# Design review: a nanobody against a cyanobacterial DUF2949 protein

The site on this DUF2949 domain-containing protein from Cyanophyceae posed a mixed chemical problem. Its helices displayed aromatic and aliphatic side chains beside acidic ones, while a connecting loop exposed backbone groups. A binder had to cover the greasy surface without leaving the polar groups short of partners.

Target sequence: MENRRFAQFVRFLEADLAIPTSDLLLALRHSEQNLSILPMILWQYGLISVTQLDQIFDWLYGNV

Starting nanobody (VHH) sequence: EVQLVESGGGLVQPGGSLRLSCAASGFTISTYVMSWVRQAPGKGLEWIGTIMTSGRIYYNPSLKSLVTISRDNSKNTLYLQMNSLRAEDTATYYCAAQEAVDEVVGEILPDYWGQGTTVTVSS

Predicted complex (target, then binder):
């Protein structure tokens, strides 16, 4: 993932979805740099709702 | 009570295709977030894709051209179609399910996994 796109993604999570920075840091540690698994980590740890999971996937992969 | 049973794995030649099945019992798959995940020998888990309760499907971009996820609600079964298989696709393939919860729970959610089905891609 390009650094600019990653920064935009983090901003989307924190600003638009209001995910606390501490929760994001926790999920990033457990993803071990594998950003493709990050949405599922956030979801598995109960840090986001199913609606937010869909919004995250749509942001990342929503071009069908 | 909740069970996920994967099937359809086996030995396949490079360039071949397989369709994996995940039969669910004890719950209705259309009300769960359903995912395919794989683990190659000696490697970590790799997310393949997820079908939301709405039916919308998201894929790992590195695999998107090789895989298709579908769901047959009348058979309570999730499918993974794989094409143009390569040696690096050798792995155990798992389906996973989590109940769709429209709130932030703040704790680890229960998830359900099958025992997996093994795909070996070898000449």
């Amino acid at each position: 993932m390009e650094n600019r796109r990653f920064a935009q993604f983090v901003r989307f999570l924190e600003a638009d979805l209001a995910i606390p920075t501490s929760d994001l840091l926790l999920a990033l540690r457990h993803s071990e740099q594998n950003l493709s698994i990050l949405p599922m980590i956030l979801w598995q740890y109960g840090l986001i709702s199913v609606t937010q999971l869909d919004q995250i996937f749509d942001w990342l992969y929503g071009n069908v | 009570e909740v069970q996920l049973v994967e099937s359809g794995g086996g030995l396949v030649q490079p360039g071949g295709s397989l369709r994996l099945s995940c039969a669910a019992s004890g719950f209705t798959i259309s009300t769960y977030v359903m995912s395919w995940v794989r683990q190659a020998p000696g490697k970590g888990l790799e997310w393949i894709g997820t079908i939301m309760t709405s039916g919308r499907i998201y894929y790992n971009p590195s695999l998107k051209s090789l895989v298709t996820i579908s769901r047959d609600n009348s058979k309570n079964t999730l499918y993974l179609q794989m094409n143009s298989l390569r040696a690096e696709d050798t792995a155990t393939y798992y389906c996973a399910a989590q109940e769709a919860v429209d709130e932030v729970v703040g704790e680890i959610l229960p998830d359900y996994w099958g025992q997996g089905t093994t795909v070996t891609v070898s000449s």

All structures were computer models, and all effects on binding were predicted from them rather than measured. Numbering runs sequentially along each chain, not by an antibody scheme. Every swap was made in the binder, on the best design so far, called the template.

## D102→Y

D102→Y, in CDR3, scored below the starting design. The aspartate had rested against target V50 and hydrogen-bonded to target T51. The variant could not be placed reliably, so a poor fit of the bulky ring at this polar contact was only a possibility.

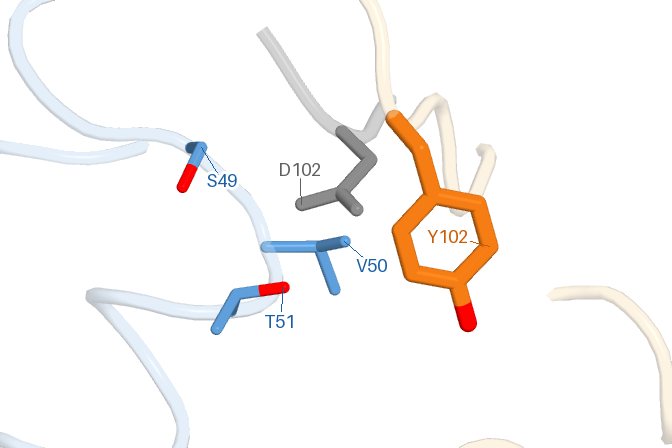
D102→Y near target S49, V50 and T51, with the old side chain gray, the new one orange and target residues blue. The close-ups each come from a single predicted structure, whose polar contacts are dashed; the discussion ignores those that don't recur across predictions.

## D102→H

D102→H was predicted to weaken binding. Histidine only grazed target V50, and the bond to target T51 passed to binder E103. Binder V101 lost its backbone bond to target V50, and binder V104 left target L47 and I48. New framework contacts with target M40 apparently did not repay this disturbance.

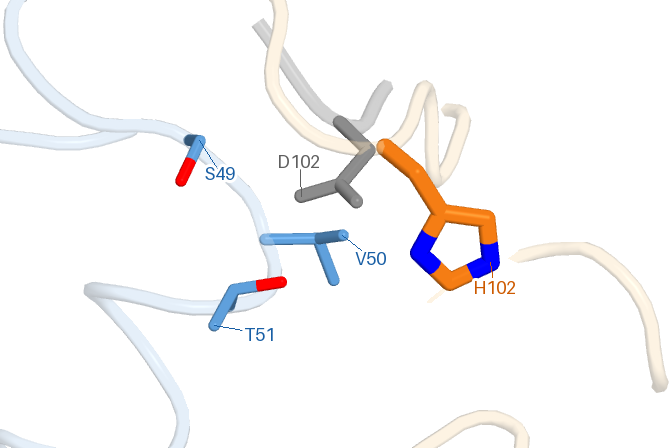
D102→H beside target S49, V50 and T51.

## Y58→F + L109→I

Predicted affinity decreased with Y58→F + L109→I. Without its hydroxyl, CDR2 residue 58 lost the hydrogen bond to target D54, although binder R56 gained a salt bridge there. In CDR3, isoleucine kept the leucine's contacts. That pointed toward the hydroxyl as the cost, but neither swap was tested alone.

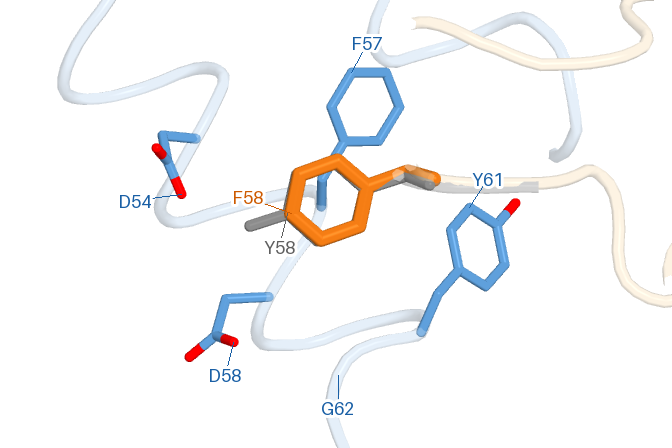
Y58→F among target D54, F57, D58 and Y61.

## V101→G + I108→P

V101→G + I108→P scored far below the template. Binder V101 had made a backbone bond to target V50, and binder I108 had leaned on target Y45. No dependable complex emerged. Added flexibility from glycine, or a backbone restricted by proline, may have changed the shape of CDR3.

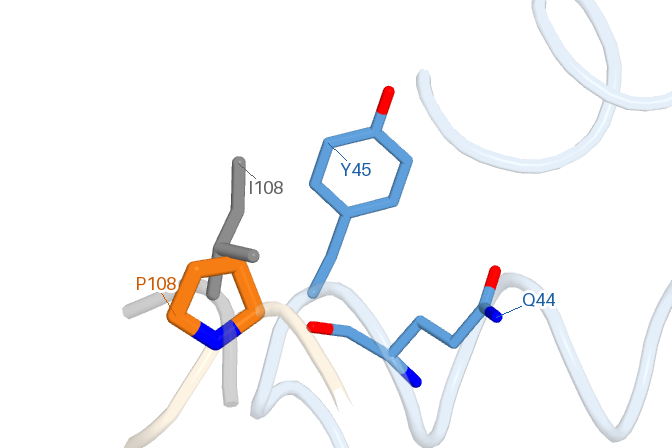
I108→P beside target Q44 and Y45.

## L109→R

L109→R was predicted to strengthen binding and became the template. Arginine preserved the leucine's packing against target W43 and G46 and its backbone bond to target Q44, then added hydrogen bonds to the backbone of target W43 and I48. Its long stem and guanidinium tip probably suited a ring lying beside exposed carbonyls. Binder D102 also gained bonds to target S49 and T51, while binder A100 left target V50.

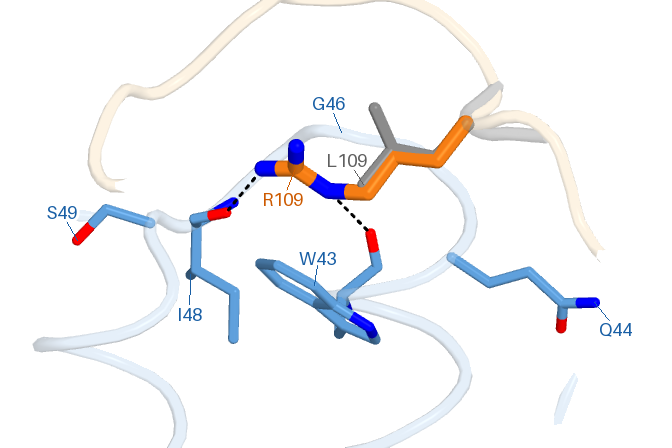
L109→R with target W43, Q44, G46 and I48.

## Y58→L

The predicted effect of Y58→L was strongly negative. Tyrosine had hydrogen-bonded to target D54 while lying against target F57, D58 and Y61. The variant's placement was uncertain, but leucine offered neither a hydroxyl nor a flat ring for this acidic, aromatic patch.

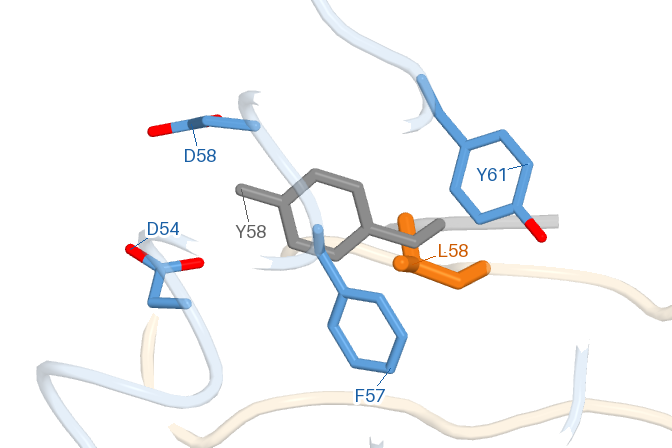
Y58→L with target D54, F57, D58 and Y61.

## M52→L + R109→K

M52→L + R109→K was predicted to be very harmful. The flexible CDR2 methionine had touched target L53, D54 and F57, and the arginine had bonded to the target backbone. With no trustworthy model, the effect of leucine's branching could not be separated from the loss of the guanidinium.

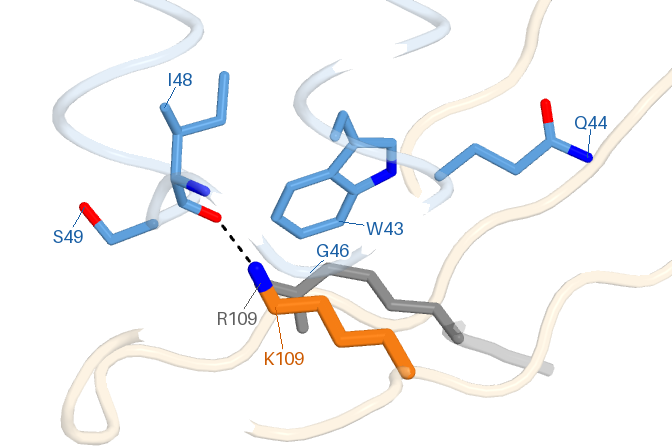
R109→K near target W43, Q44, G46 and I48.

## V105→Y + R109→N

With V105→Y + R109→N, predicted affinity decreased sharply. Binder residue 105 lost its backbone bond to target G46 and now only brushed it. Asparagine still bonded to the backbone of target W43 and Q44, but gave up the bond to target I48 and the packing against target W43 and G46. Either swap could have loosened the hold on this loop.

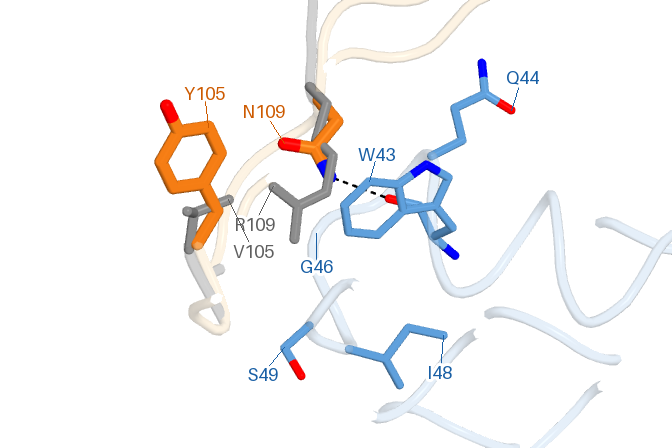
V105→Y and R109→N around target W43, Q44, G46 and I48.

## Q98→V + D102→K

Q98→V + D102→K scored far below the template. Valine stayed against target W43 but could not hydrogen-bond to it as glutamine had. Lysine found no lasting partner, abandoning the aspartate's bonds to target S49 and T51, and binder V101 lost its backbone bond to target V50. These polar losses in CDR3 plausibly added up.

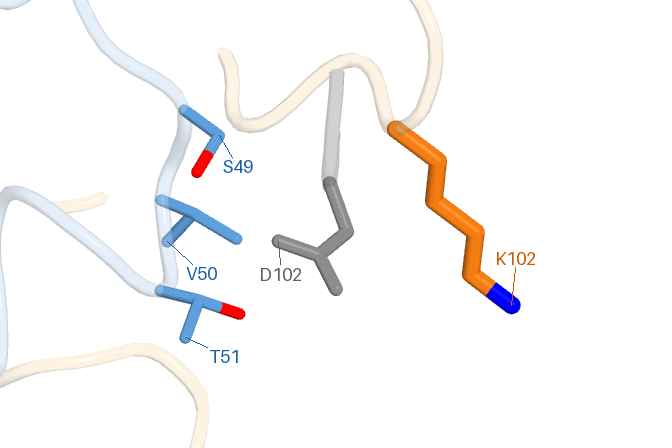
D102→K beside target S49, V50 and T51.

## R56→N + D102→N

R56→N + D102→N was predicted to weaken binding greatly. It removed the CDR2 charge that had paired with target D58 and neutralized the acceptor for target S49 and T51. Asparagine's similar size to aspartate hinted that charge mattered, but the swaps were confounded and the geometry unresolved.

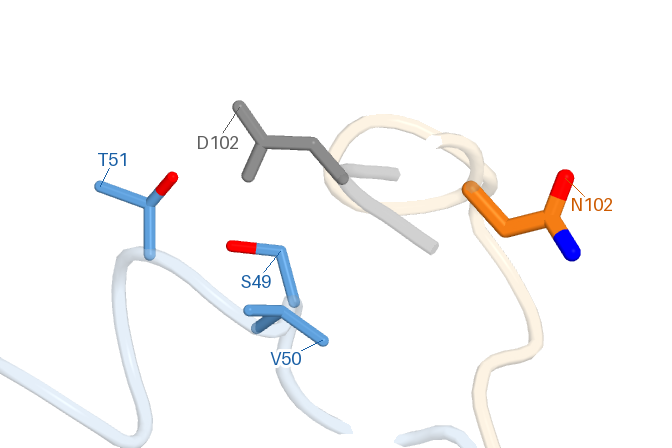
D102→N beside target S49, V50 and T51.

## E103→I

E103→I had a negative predicted effect. The CDR3 glutamate had only skimmed target I48 and S49, whereas isoleucine settled against target G46. However, hydrogen bonds from binder Q98, V101 and D102 to target W43, V50 and S49, respectively, disappeared. A residue with little direct contact may still have helped position its neighbors.

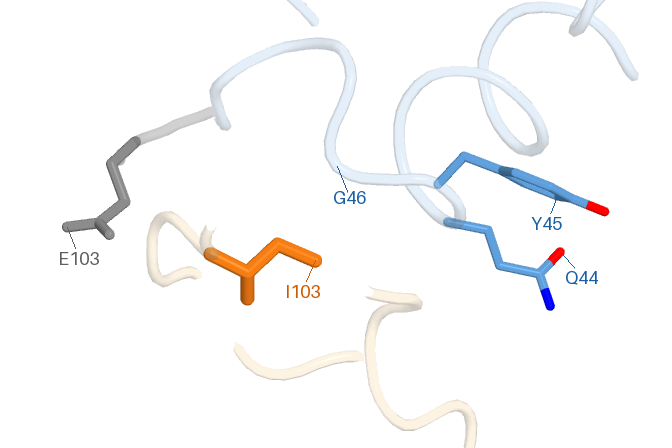
E103→I near target Q44, Y45 and G46, with the old binder laid onto the new pose.

## R56→H + D102→L

Predicted affinity fell steeply with R56→H + D102→L. No reliable arrangement was found. Histidine, shorter and mostly neutral, was unlikely to preserve the salt bridge to target D58, and a leucine side chain could not accept hydrogen bonds from target S49 or T51.

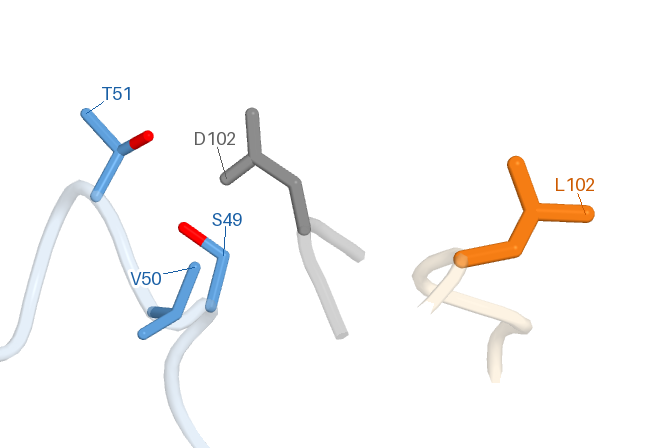
D102→L near target S49, V50 and T51, with the variant laid onto the earlier design's pose.

## T50→I

T50→I, in CDR2, was predicted to be very harmful. Isoleucine kept the threonine's contact with target F57 and reached target M40, but binder M52 lost its own contact with target F57. Crowding was possible, though these modest changes did not explain so large a drop.

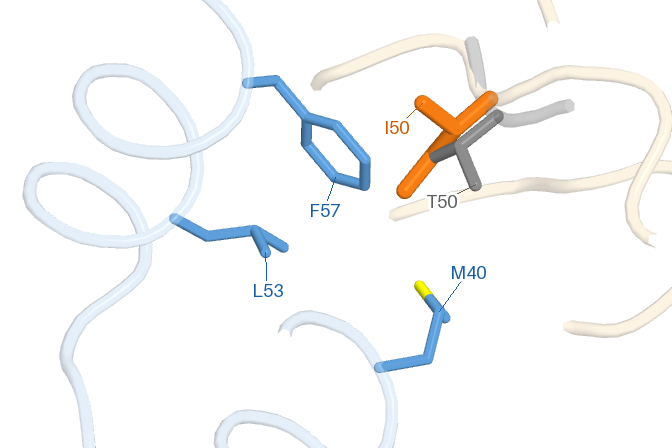
T50→I among target M40, L53 and F57.

## V105→I + D111→I

V105→I + D111→I scored far above the template, and both CDR3 swaps were carried forward. Residue 105 traded its backbone bond and packing at target G46 for packing against target I48. Residue 111 gave up a hydrogen bond to target Q44 but stayed against it and reached target M40.

The binder's framework also engaged: V37 met target M40, L45 met target I37, and W47 formed a backbone hydrogen bond with target S36. Broader hydrophobic burial probably outweighed the losses, which included binder Q98's bond to target W43. Neither swap could be credited alone.

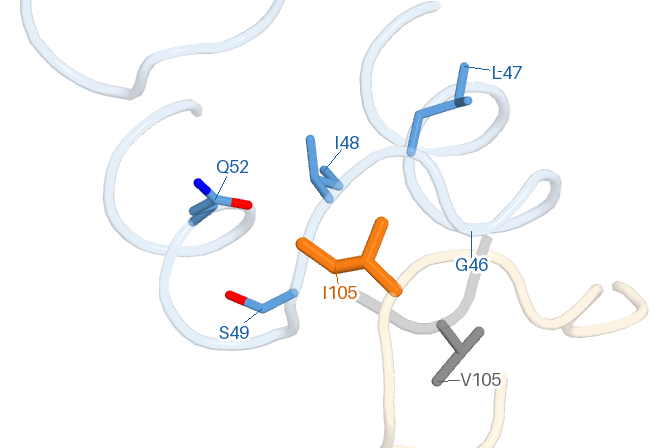
V105→I beside target G46, L47, I48 and S49.

## R109→Y

R109→Y was predicted to weaken binding markedly. Tyrosine retained the packing against target W43 and the backbone bond to target Q44, but not the bond to the backbone of target I48. Although binder D102 regained contacts with target V50 and T51, a rigid ring seemed a poor substitute for arginine's reach.

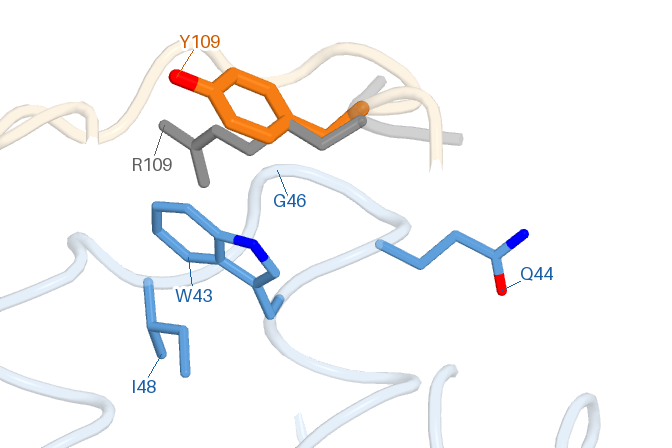
R109→Y with target W43, Q44, G46 and I48.

## E99→P + I108→R

Predicted affinity increased with E99→P + I108→R, which became the template. Proline lay against target W43, which the glutamate had scarcely reached. Arginine kept the isoleucine's packing against target Y45 and added a hydrogen bond to it, while binder M52 left target L53. Either new contact, or a stiffer CDR3, could have supplied the gain.

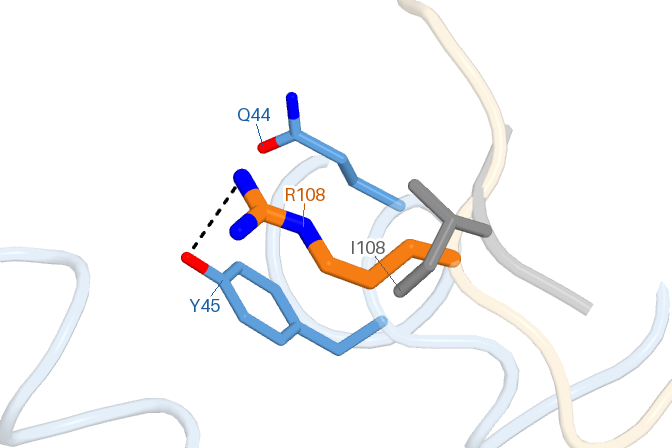
I108→R beside target Q44 and Y45.

## R109→K

R109→K, made alone, scored below the template. Lysine kept the charge, the packing against target W43 and the backbone bond to target Q44, but lost the bonds to the backbone of target W43 and I48. Binder P99 and I111 also slipped off target W43. This suggested that arginine's hydrogen-bonding geometry mattered beyond its charge.

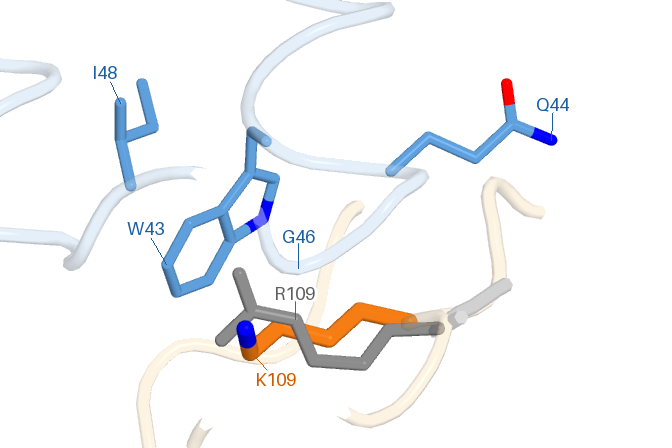
R109→K with target W43, Q44, G46 and I48.

## G106→M

G106→M had a strongly negative predicted effect. Methionine kept the backbone bond to target G46 and added packing against target L47, and other CDR3 residues gained contacts too. The contacts therefore did not explain the result; the loop may have needed a backbone shape that favors glycine.

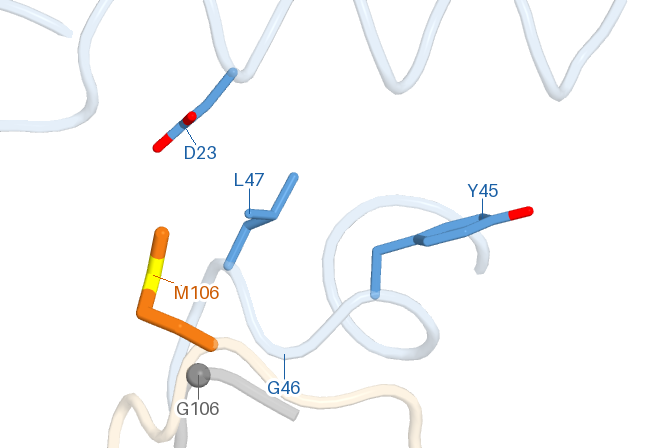
G106→M near target D23, Y45, G46 and L47.

## Y58→R

Y58→R scored far below the template. Tyrosine had bonded to both the side chain and backbone of target D54 and packed against target D54, F57 and D58. The variant yielded no credible binding geometry, so a positive charge near these acids apparently could not replace the phenol ring.

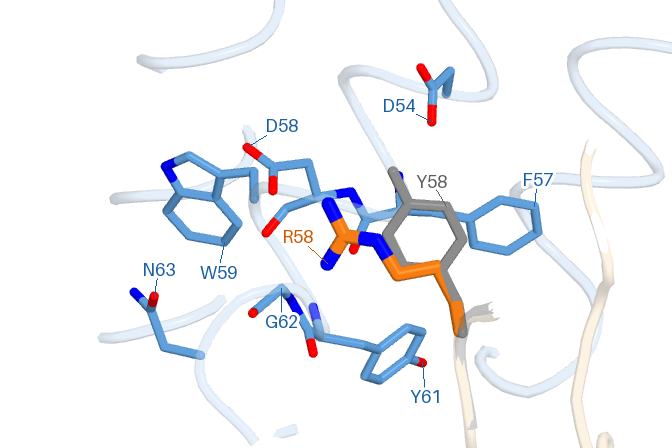
Y58→R near target D54, F57, D58 and Y61, with the variant laid onto the earlier design's pose.

## The final design and what the predictions favor

The best design carried E99→P + V105→I + I108→R + L109→R + D111→I and scored far above the start, with a confidently modelled interface.

Final sequence: EVQLVESGGGLVQPGGSLRLSCAASGFTISTYVMSWVRQAPGKGLEWIGTIMTSGRIYYNPSLKSLVTISRDNSKNTLYLQMNSLRAEDTATYYCAAQPAVDEVIGERRPIYWGQGTTVTVSS

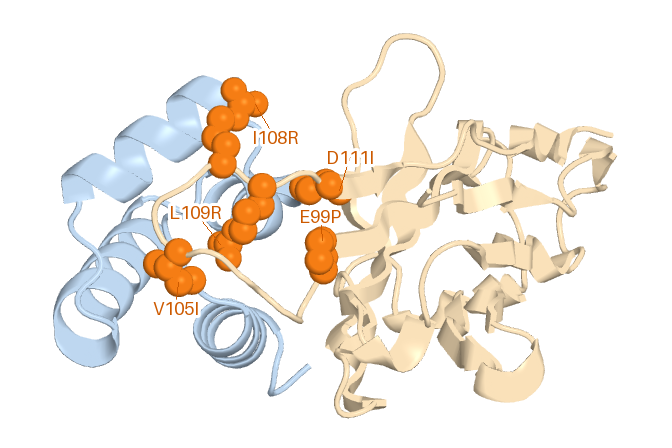
The final complex, with the target pale blue, the binder pale orange and side chains changed from the start as orange spheres.

The predictions favored two binder anchors: R109, lying against target W43 while bonding to the target backbone, and Y58, combining ring packing at target F57 with hydrogen bonds to target D54. Every variant replacing either scored lower. Beside Y58, they favored retaining binder T50 and M52 against target F57, and R56 opposite target D58, although M52 and R56 were only changed in pairs.

In CDR3, they favored hydrophobic side chains at 105 and 111, facing the target loop and target M40, along with proline at 99 against target W43 and arginine at 108 against target Y45. These preferences also came from paired swaps.

They argued against enlarging binder G106 or T50, making E103 hydrophobic, or replacing D102, even though that aspartate made no steady contact in the final model. Extra packing alone was a poor guide: isoleucine at 50 or 103 and methionine at 106 each added a contact and still lowered predicted affinity.